Biochemist: This site mixes exposed hydrophobic side chains with charged groups and open backbone, so a binder has to cover greasy surface without stranding polar atoms. The target is a putative Se/S carrier protein-like domain-containing protein from Bacteroidales, and the binder is a nanobody.

The target sequence: MSQPTKTAVFKTARMVIKADNACRQSGLAVKVIPVPPSVSSDCGMCLEIAAAEVEPFKALMASLNIEMKIYDNNLI

The starting nanobody: QLQLVESGGGLVQAGGSMRLSCAASGSISGGMMGWHRQAPGKQRELVAAILDDGTGYDDSVKGRFTISRDNTKNTVYLQMNSLKVEDTAVYYCARLALGRGRKDYWGQGTQVTVSS

The predicted pose of the binder on its target:
């Protein structure tokens, strides 16, 4: 287990893909994963992001007007 | 170990169509599959993803590209229509591993070149 992560959940698969590409272009390490079983989502996909990168991730999502919710993996 | 082999790339004129295939050495049912592309001098970008029956597309290809899969053939497809010169890239098929600490599986890529 390399480092702790958080889960960012979006309303649509399109938003997941947009966010993933934006993070890669900005040098943020993210991974598209299936939504964990404990989290309700209409699209079934979400982003896993390193906990250390959550603040620049939130800033990037806000700058692109991308709505999402971040979940702590040890609470879900 | 899952192996992925892309095929179907080549040279095509702008406005044309092309279908890419990604043959997997094992079952792809229940997994998340994606097509990525990397143009010269640019970072690799996810253009289409499929999980079960749900699909998603990057805005740059929405309405022109369609991802699909055939679980009986363990194959994922990318149908590319109305191709543009900016679609020129190496296209990679990927199986996204579940859970933290697991690596994704990637194919070797297939070149798509769209000429004007």
């Amino acid at each position: 287990m390399s480092q702790p992560t958080k889960t960012a959940v979006f309303k649509t698969a399109r938003m997941v893909i947009k966010a993933d590409n934006a993070c890669r272009q900005s040098g943020l390490a993210v991974k598209v994963i299936p939504v964990p079983p404990s989290v309700s989502s209409d699209c079934g996909m979400c982003l896993e992001i390193a906990a250390a990168e959550v603040e620049p991730f939130k800033a990037l999502m806000a700058s692109l007007n991308i709505e999402m919710k971040i979940y702590d993996n040890n609470l879900i | 170990q899952l192996q992925l082999v892309e095929s179907g790339g080549g040279l095509v004129q702008a406005g044309g169509s092309m279908r890419l295939s990604c043959a997997a050495s094992g079952s792809i049912s229940g997994g998340m599959m994606g097509w990525h592309r990397q143009a010269p001098g640019k970072q690799r970008e996810l253009v289409a993803a499929i999980l079960d029956d749900g699909t998603g597309y990057d805005d740059s290809v929405k309405g022109r590209f369609t991802i699909s899969r055939d679980n009986t053939k363990n194959t994922v497809y990318l149908q590319m229509n109305s191709l543009k010169v900016e679609d020129t890239a190496v296209y990679y098929c990927a199986r996204l591993a579940l859970g933290r600490g697991r690596k994704d599986y990637w194919g070797q890529g297939t070149q798509v070149t769209v000429s004007s």

How do they meet?

Structural biologist: The structures and binding effects here are all computed, not measured, and may be mistaken. Numbering runs sequentially along each chain, not by an antibody scheme. The binder's Met32, Leu51, Leu96 and Leu98 cover a patch around target Val32, Pro34 and Met45. Binder Leu46 lies against target Ile17, and binder Asp59 forms a salt bridge with target Arg14.

Biochemist: Take that as our working design. True or false: mutating its Ala49→Arg would improve binding.

Structural biologist: False, it is predicted to underperform. In CDR2, Ala49 grazes target Ile17 and Met45, and the mutant has no reliable pose. A long, charged side chain probably fits poorly beside those hydrophobic residues.

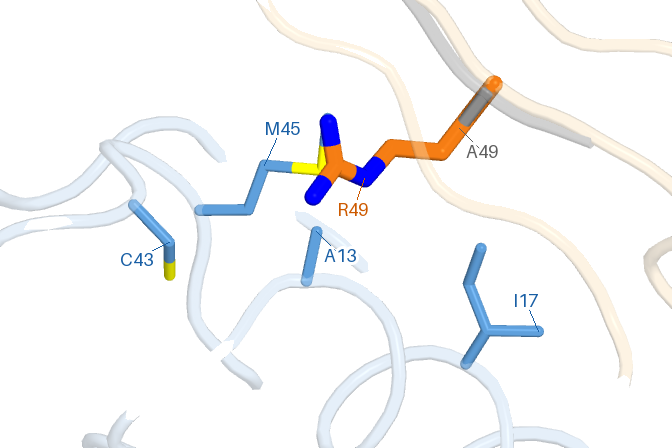
Ala49→Arg laid onto the earlier pose, with the old side chain gray, the new one orange, and target Ala13, Ile17, Cys43 and Met45 blue. These views use one predicted model apiece and draw its polar contacts as dashes; only those that persist from model to model count as bonds in the text.

Biochemist: Would Lys103→Glu hurt how this binder sticks?

Structural biologist: No, likely no real effect. Neither side chain keeps a steady target contact from this CDR3 position, which may be why reversing the charge matters so little. The working design stays as it is.

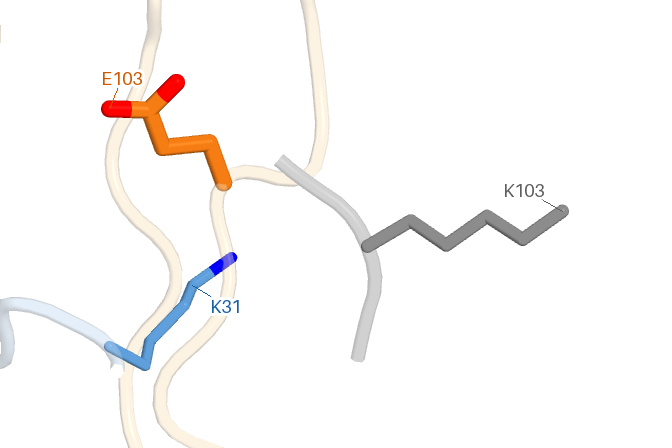
Lys103→Glu with target Lys31, the old binder laid onto the new pose.

Biochemist: Estimate whether Asp104→Thr improves, impairs or maintains binding.

Structural biologist: It is expected to impair it. Asp104 in CDR3 only brushes target Lys31. Losing a negative charge near that lysine might matter, but the mutant cannot be placed with confidence, so that is a guess.

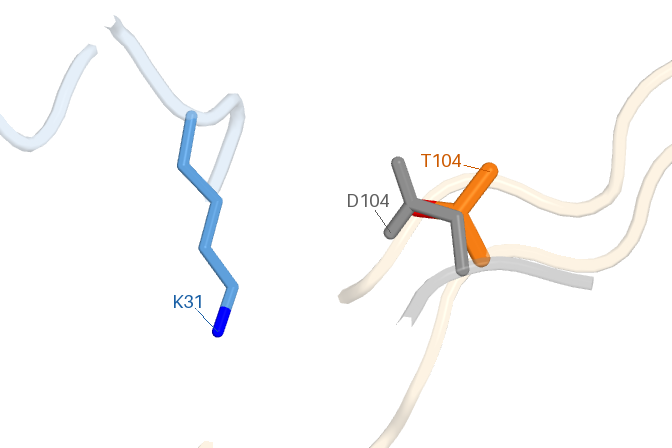
Asp104→Thr with target Lys31.

Biochemist: Rate Leu51→His, Thr55→Val and Asp104→Gly together.

Structural biologist: Harmful, by prediction. In CDR2, Leu51 rests on target Gly44 and Met45, and Thr55 skims target Ala13. Histidine brings polarity to a hydrophobic contact, while glycine removes the charge near target Lys31. The new pose is uncertain, and no single mutation can take the blame.

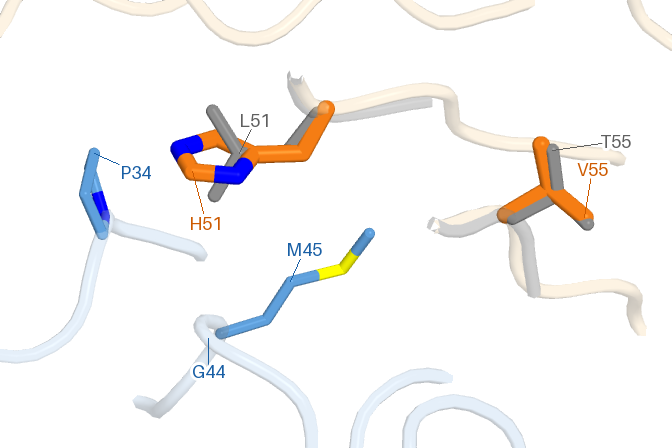
Leu51→His and Thr55→Val laid onto the earlier pose, with target Pro34, Gly44 and Met45.

Biochemist: True or false: the Leu98→Phe mutant would outperform the working design.

Structural biologist: False, the two are predicted to roughly tie. Leu98 in CDR3 leans on target Pro34. An aromatic ring could plausibly do the same job, though no dependable pose shows it. Leucine stays.

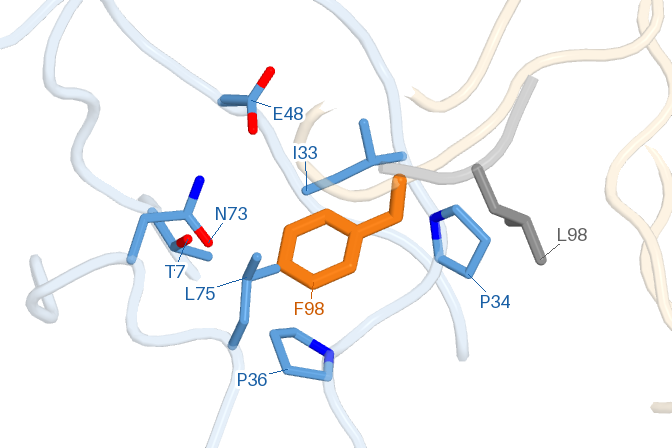
Leu98→Phe with target residues including Ile33, Pro34 and Pro36.

Biochemist: Would Thr55→Trp hurt binding?

Structural biologist: Yes, it's predicted to hurt. Binder Thr55 only just reaches target Ala13. The much larger indole may be hard to accommodate there, but its placement is unresolved.

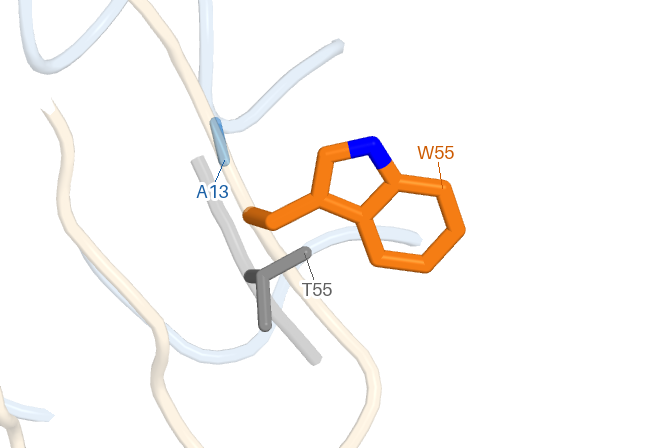
Thr55→Trp with target Ala13.

Biochemist: What is your estimate for Leu51→Tyr, Arg102→Gly and Lys103→Glu combined?

Structural biologist: Binding is expected to improve, and all three enter the working design. Binder Tyr51 packs against target Pro34, whereas leucine meets Gly44 and Met45. In CDR3, Arg102 hardly contacts target Lys31, but Gly102 makes a backbone hydrogen bond to it, perhaps because glycine frees the loop to approach. Binder Glu103 still has no steady partner and looks neutral alone, so the other two are likelier contributors, though this mutant cannot separate them.

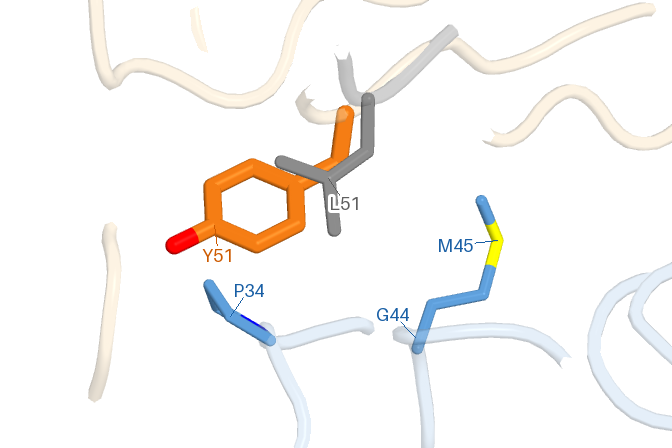
Leu51→Tyr with target Pro34, Gly44 and Met45.

Biochemist: Rate Arg100→Met as a modification to that design.

Structural biologist: Strongly beneficial, the prediction says, and it is carried forward. In the working design, Arg100 of CDR3 lies against target Glu48 and makes a backbone hydrogen bond to it. Methionine keeps both interactions and adds packing with target Ala29, Val30, Ile49 and Ala50. A flexible, uncharged chain probably settles onto that largely nonpolar surface more easily than a guanidinium group, which is costly to strip of water.

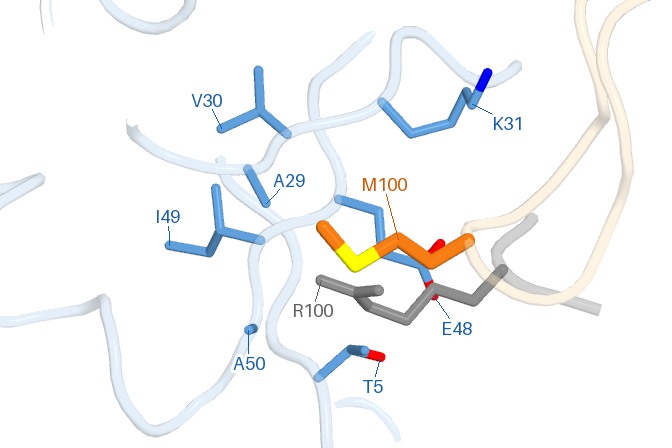
Arg100→Met with target residues including Ala29, Val30, Glu48, Ile49 and Ala50.

Biochemist: True or false: Met32→Ile would beat the working design.

Structural biologist: True, it is predicted to bind better, and it becomes the working design. Met32 in CDR1 covers target Val32, Ile33, Pro34 and Met45, and isoleucine keeps all but Val32. Elsewhere, binder Tyr51 leaves target Pro34 and gains Ala13 and Gly44, while binder Arg44 gains a backbone hydrogen bond to target Arg24. Binder Leu98 loses target Pro34, and binder Met100 loses its hydrogen bond to target Glu48. The shorter, branched side chain may let the whole interface seat better.

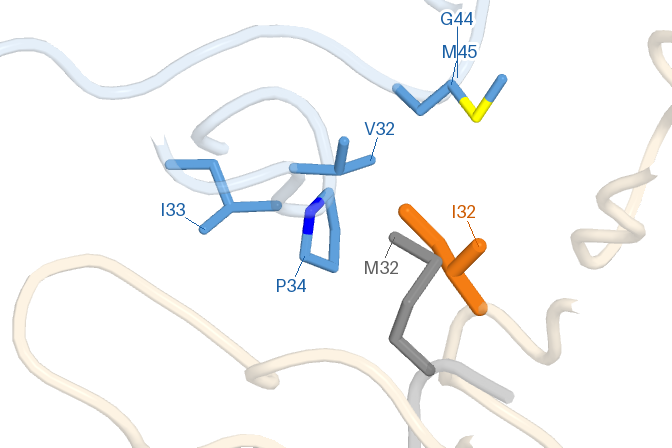
Met32→Ile with target Val32, Ile33, Pro34, Gly44 and Met45.

Biochemist: Would going back with Tyr51→Leu hurt?

Structural biologist: Yes, modelled binding weakens. Binder Tyr51 now spans target Ala13, Gly44 and Met45, while leucine reaches only Gly44. Binder Ile32 and Ala49 also lose target Met45, and binder Lys62 comes near the like charge of target Arg14. Some packing returns on target Val32 and Pro34, apparently too little to compensate. This mutant isolates the tyrosine and supports keeping it.

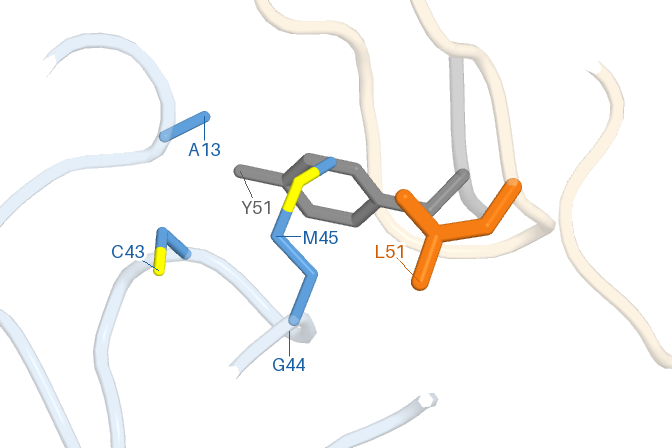
Tyr51→Leu with target Ala13, Cys43, Gly44 and Met45.

Biochemist: Does Tyr51→Lys improve, impair or maintain binding?

Structural biologist: It is expected to impair it severely. No trustworthy pose emerges, but lysine would replace a broad ring with a thin, charged chain over target Ala13, Gly44 and Met45, none of which offers a countercharge.

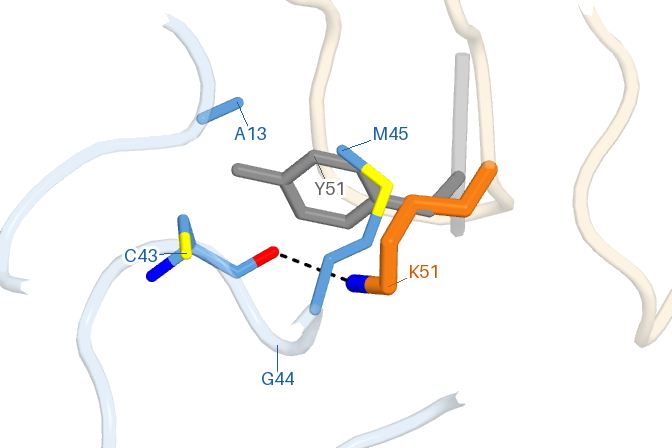
Tyr51→Lys with target Ala13, Cys43, Gly44 and Met45.

Biochemist: How would you rate Gly56→Ile?

Structural biologist: Very harmful, as computed. Gly56 in CDR2 sits just within reach of target Ala13 and Ile17. Those neighbours are hydrophobic, but there may be no room for a branched side chain, or the backbone may need glycine's flexibility. The mutant's pose is too uncertain to say which.

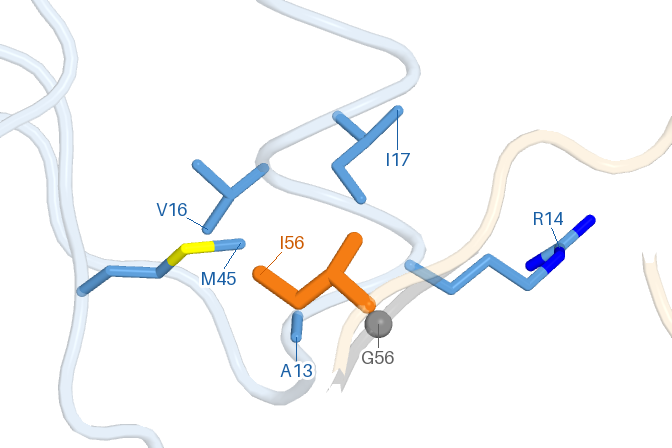
Gly56→Ile laid onto the earlier pose, with target Ala13, Arg14, Val16, Ile17 and Met45.

Biochemist: True or false: a mutant with Ile32→Phe, Thr55→Trp and Ala97→Trp would outperform the working design.

Structural biologist: False, it is predicted to fall far behind, with no settled binding geometry. Ala97 in CDR3 lightly touches target Val32, Ile33 and Pro34, overlapping the patch under binder Ile32, so two large rings could crowd one another. Thr55→Trp is also unfavorable alone in the starting design, and each mutation's share here is unknown.

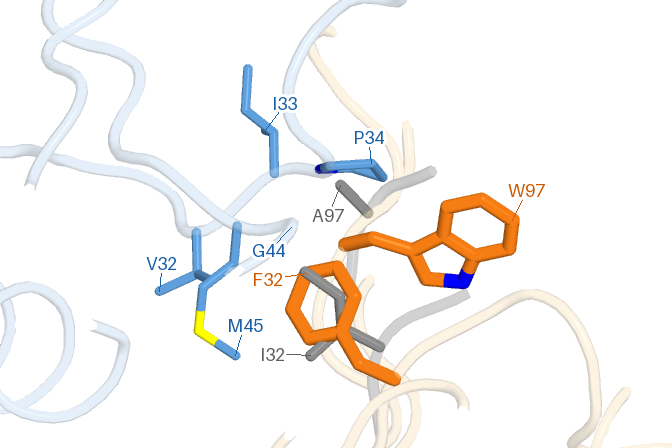
Ile32→Phe and Ala97→Trp with target Val32, Ile33, Pro34, Gly44 and Met45.

Biochemist: Would Tyr51→Val hurt the binder's grip?

Structural biologist: Yes, it's predicted to hurt a great deal. Valine contacts target Pro34 and Gly44 but gives up Ala13 and Met45. Much as with leucine, binder Ile32 trades target Met45 for Val32, and binder Lys62 nears target Arg14. The hydrogen bond from binder Arg44 to target Arg24 goes too. Valine seems too short to bridge the surface that tyrosine covers.

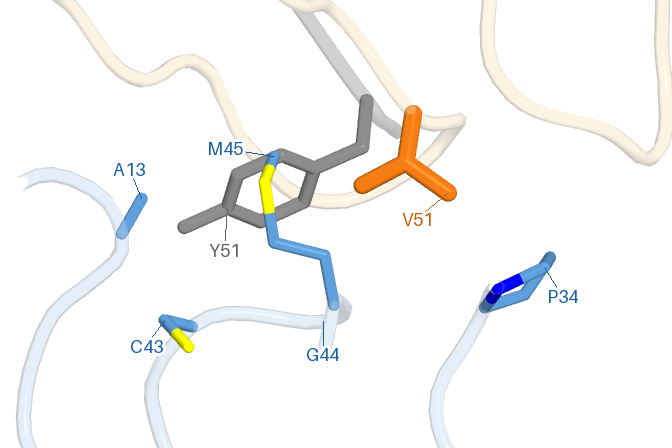
Tyr51→Val with target Ala13, Pro34, Cys43, Gly44 and Met45.

Biochemist: Estimate the effect of Ile32→Glu.

Structural biologist: A large predicted loss of binding. The isoleucine lies on target Ile33, Pro34 and Met45. The mutant can't be positioned reliably, but a carboxylate there would presumably shed water without finding a polar partner.

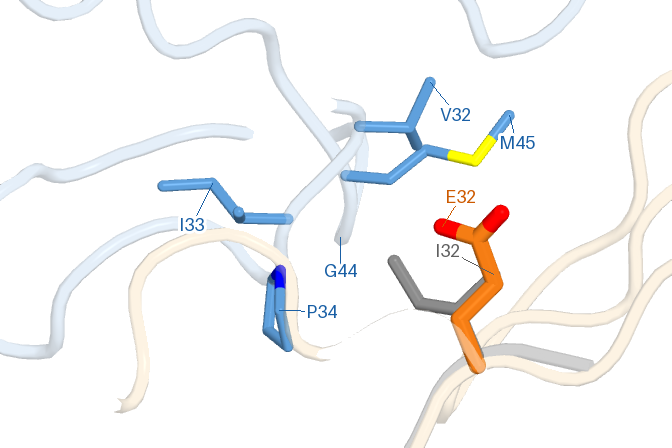
Ile32→Glu laid onto the earlier pose, with target Val32, Ile33, Pro34, Gly44 and Met45.

Biochemist: Rate Gly101→Glu.

Structural biologist: Markedly harmful, in the prediction. Gly101 in CDR3 grazes target Lys31 and Glu48, whereas glutamate makes only a glancing contact with target Ser2. Binder Met100 exchanges target Asn73 for Val30, and binder Arg44 loses its hydrogen bond, although packing returns on target Val32 and Pro34. Repulsion from target Glu48 or a stiffer loop could contribute, but the contacts alone don't explain so large a drop.

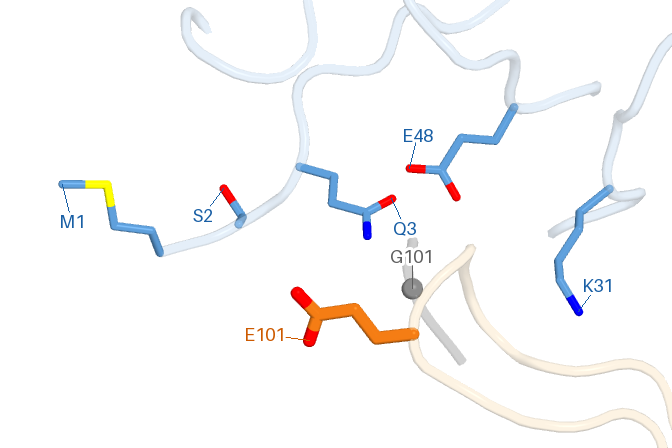
Gly101→Glu with target Met1, Ser2, Gln3, Lys31 and Glu48.

Biochemist: True or false: Ile32→Tyr would bind better than the working design.

Structural biologist: False, it is expected to bind far worse. Where isoleucine fits against target Ile33, Pro34 and Met45, tyrosine yields no convincing pose. Its ring may be too bulky, or its hydroxyl unsuited to that nonpolar patch.

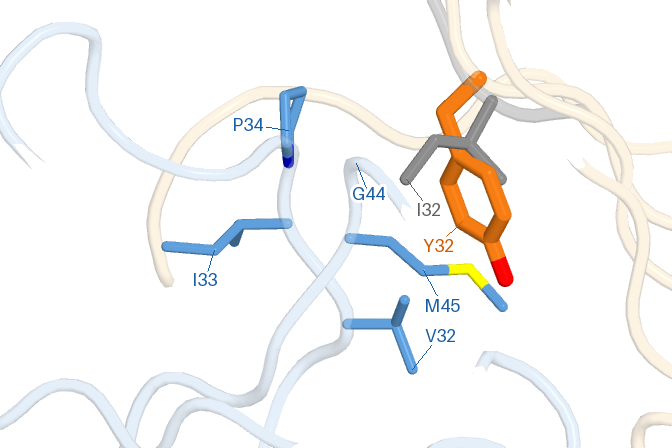
Ile32→Tyr with target Val32, Ile33, Pro34, Gly44 and Met45.

Biochemist: Which design ranks highest overall?

Structural biologist: The one carrying Met32→Ile, Leu51→Tyr, Arg100→Met, Arg102→Gly and Lys103→Glu. It is predicted to bind far better than the start, with a confidently modelled interface.

Its sequence: QLQLVESGGGLVQAGGSMRLSCAASGSISGGIMGWHRQAPGKQRELVAAIYDDGTGYDDSVKGRFTISRDNTKNTVYLQMNSLKVEDTAVYYCARLALGMGGEDYWGQGTQVTVSS

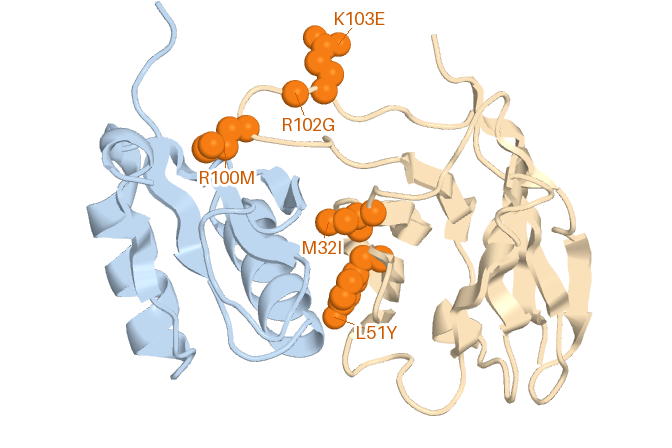
The whole final complex, with the target pale blue, the binder pale orange and the side chains that differ from the start as orange spheres.

Biochemist: So what does this target want from a binder?

Structural biologist: The predictions favor uncharged side chains matched in shape to each patch. That means a compact, branched isoleucine at binder position 32 against target Ile33, Pro34 and Met45, a broad tyrosine at 51 across target Ala13, Gly44 and Met45, and a flexible methionine at 100, which ends up against target Glu48 and Asn73. Binder Leu46, Ala49 and Leu96 add packing on target Ile17, Met45 and Val32, respectively.

Polar contacts complete the modelled interface, though none is tested alone. Binder Arg44, Leu46 and Gly102 make backbone hydrogen bonds to target Arg24, Asn21 and Lys31, in that order. Binder Asp58 also bonds to target Asn21, and binder Asp59 pairs with target Arg14.

On the binder, the predictions tolerate phenylalanine at 98 and either charge at 103. They disfavor glutamate or tyrosine at 32, lysine or smaller aliphatic residues at 51, and threonine in place of Asp104. They also favor keeping Ala49, Thr55, Gly56 and Gly101 small, since a light contact need not mean there is room to fill.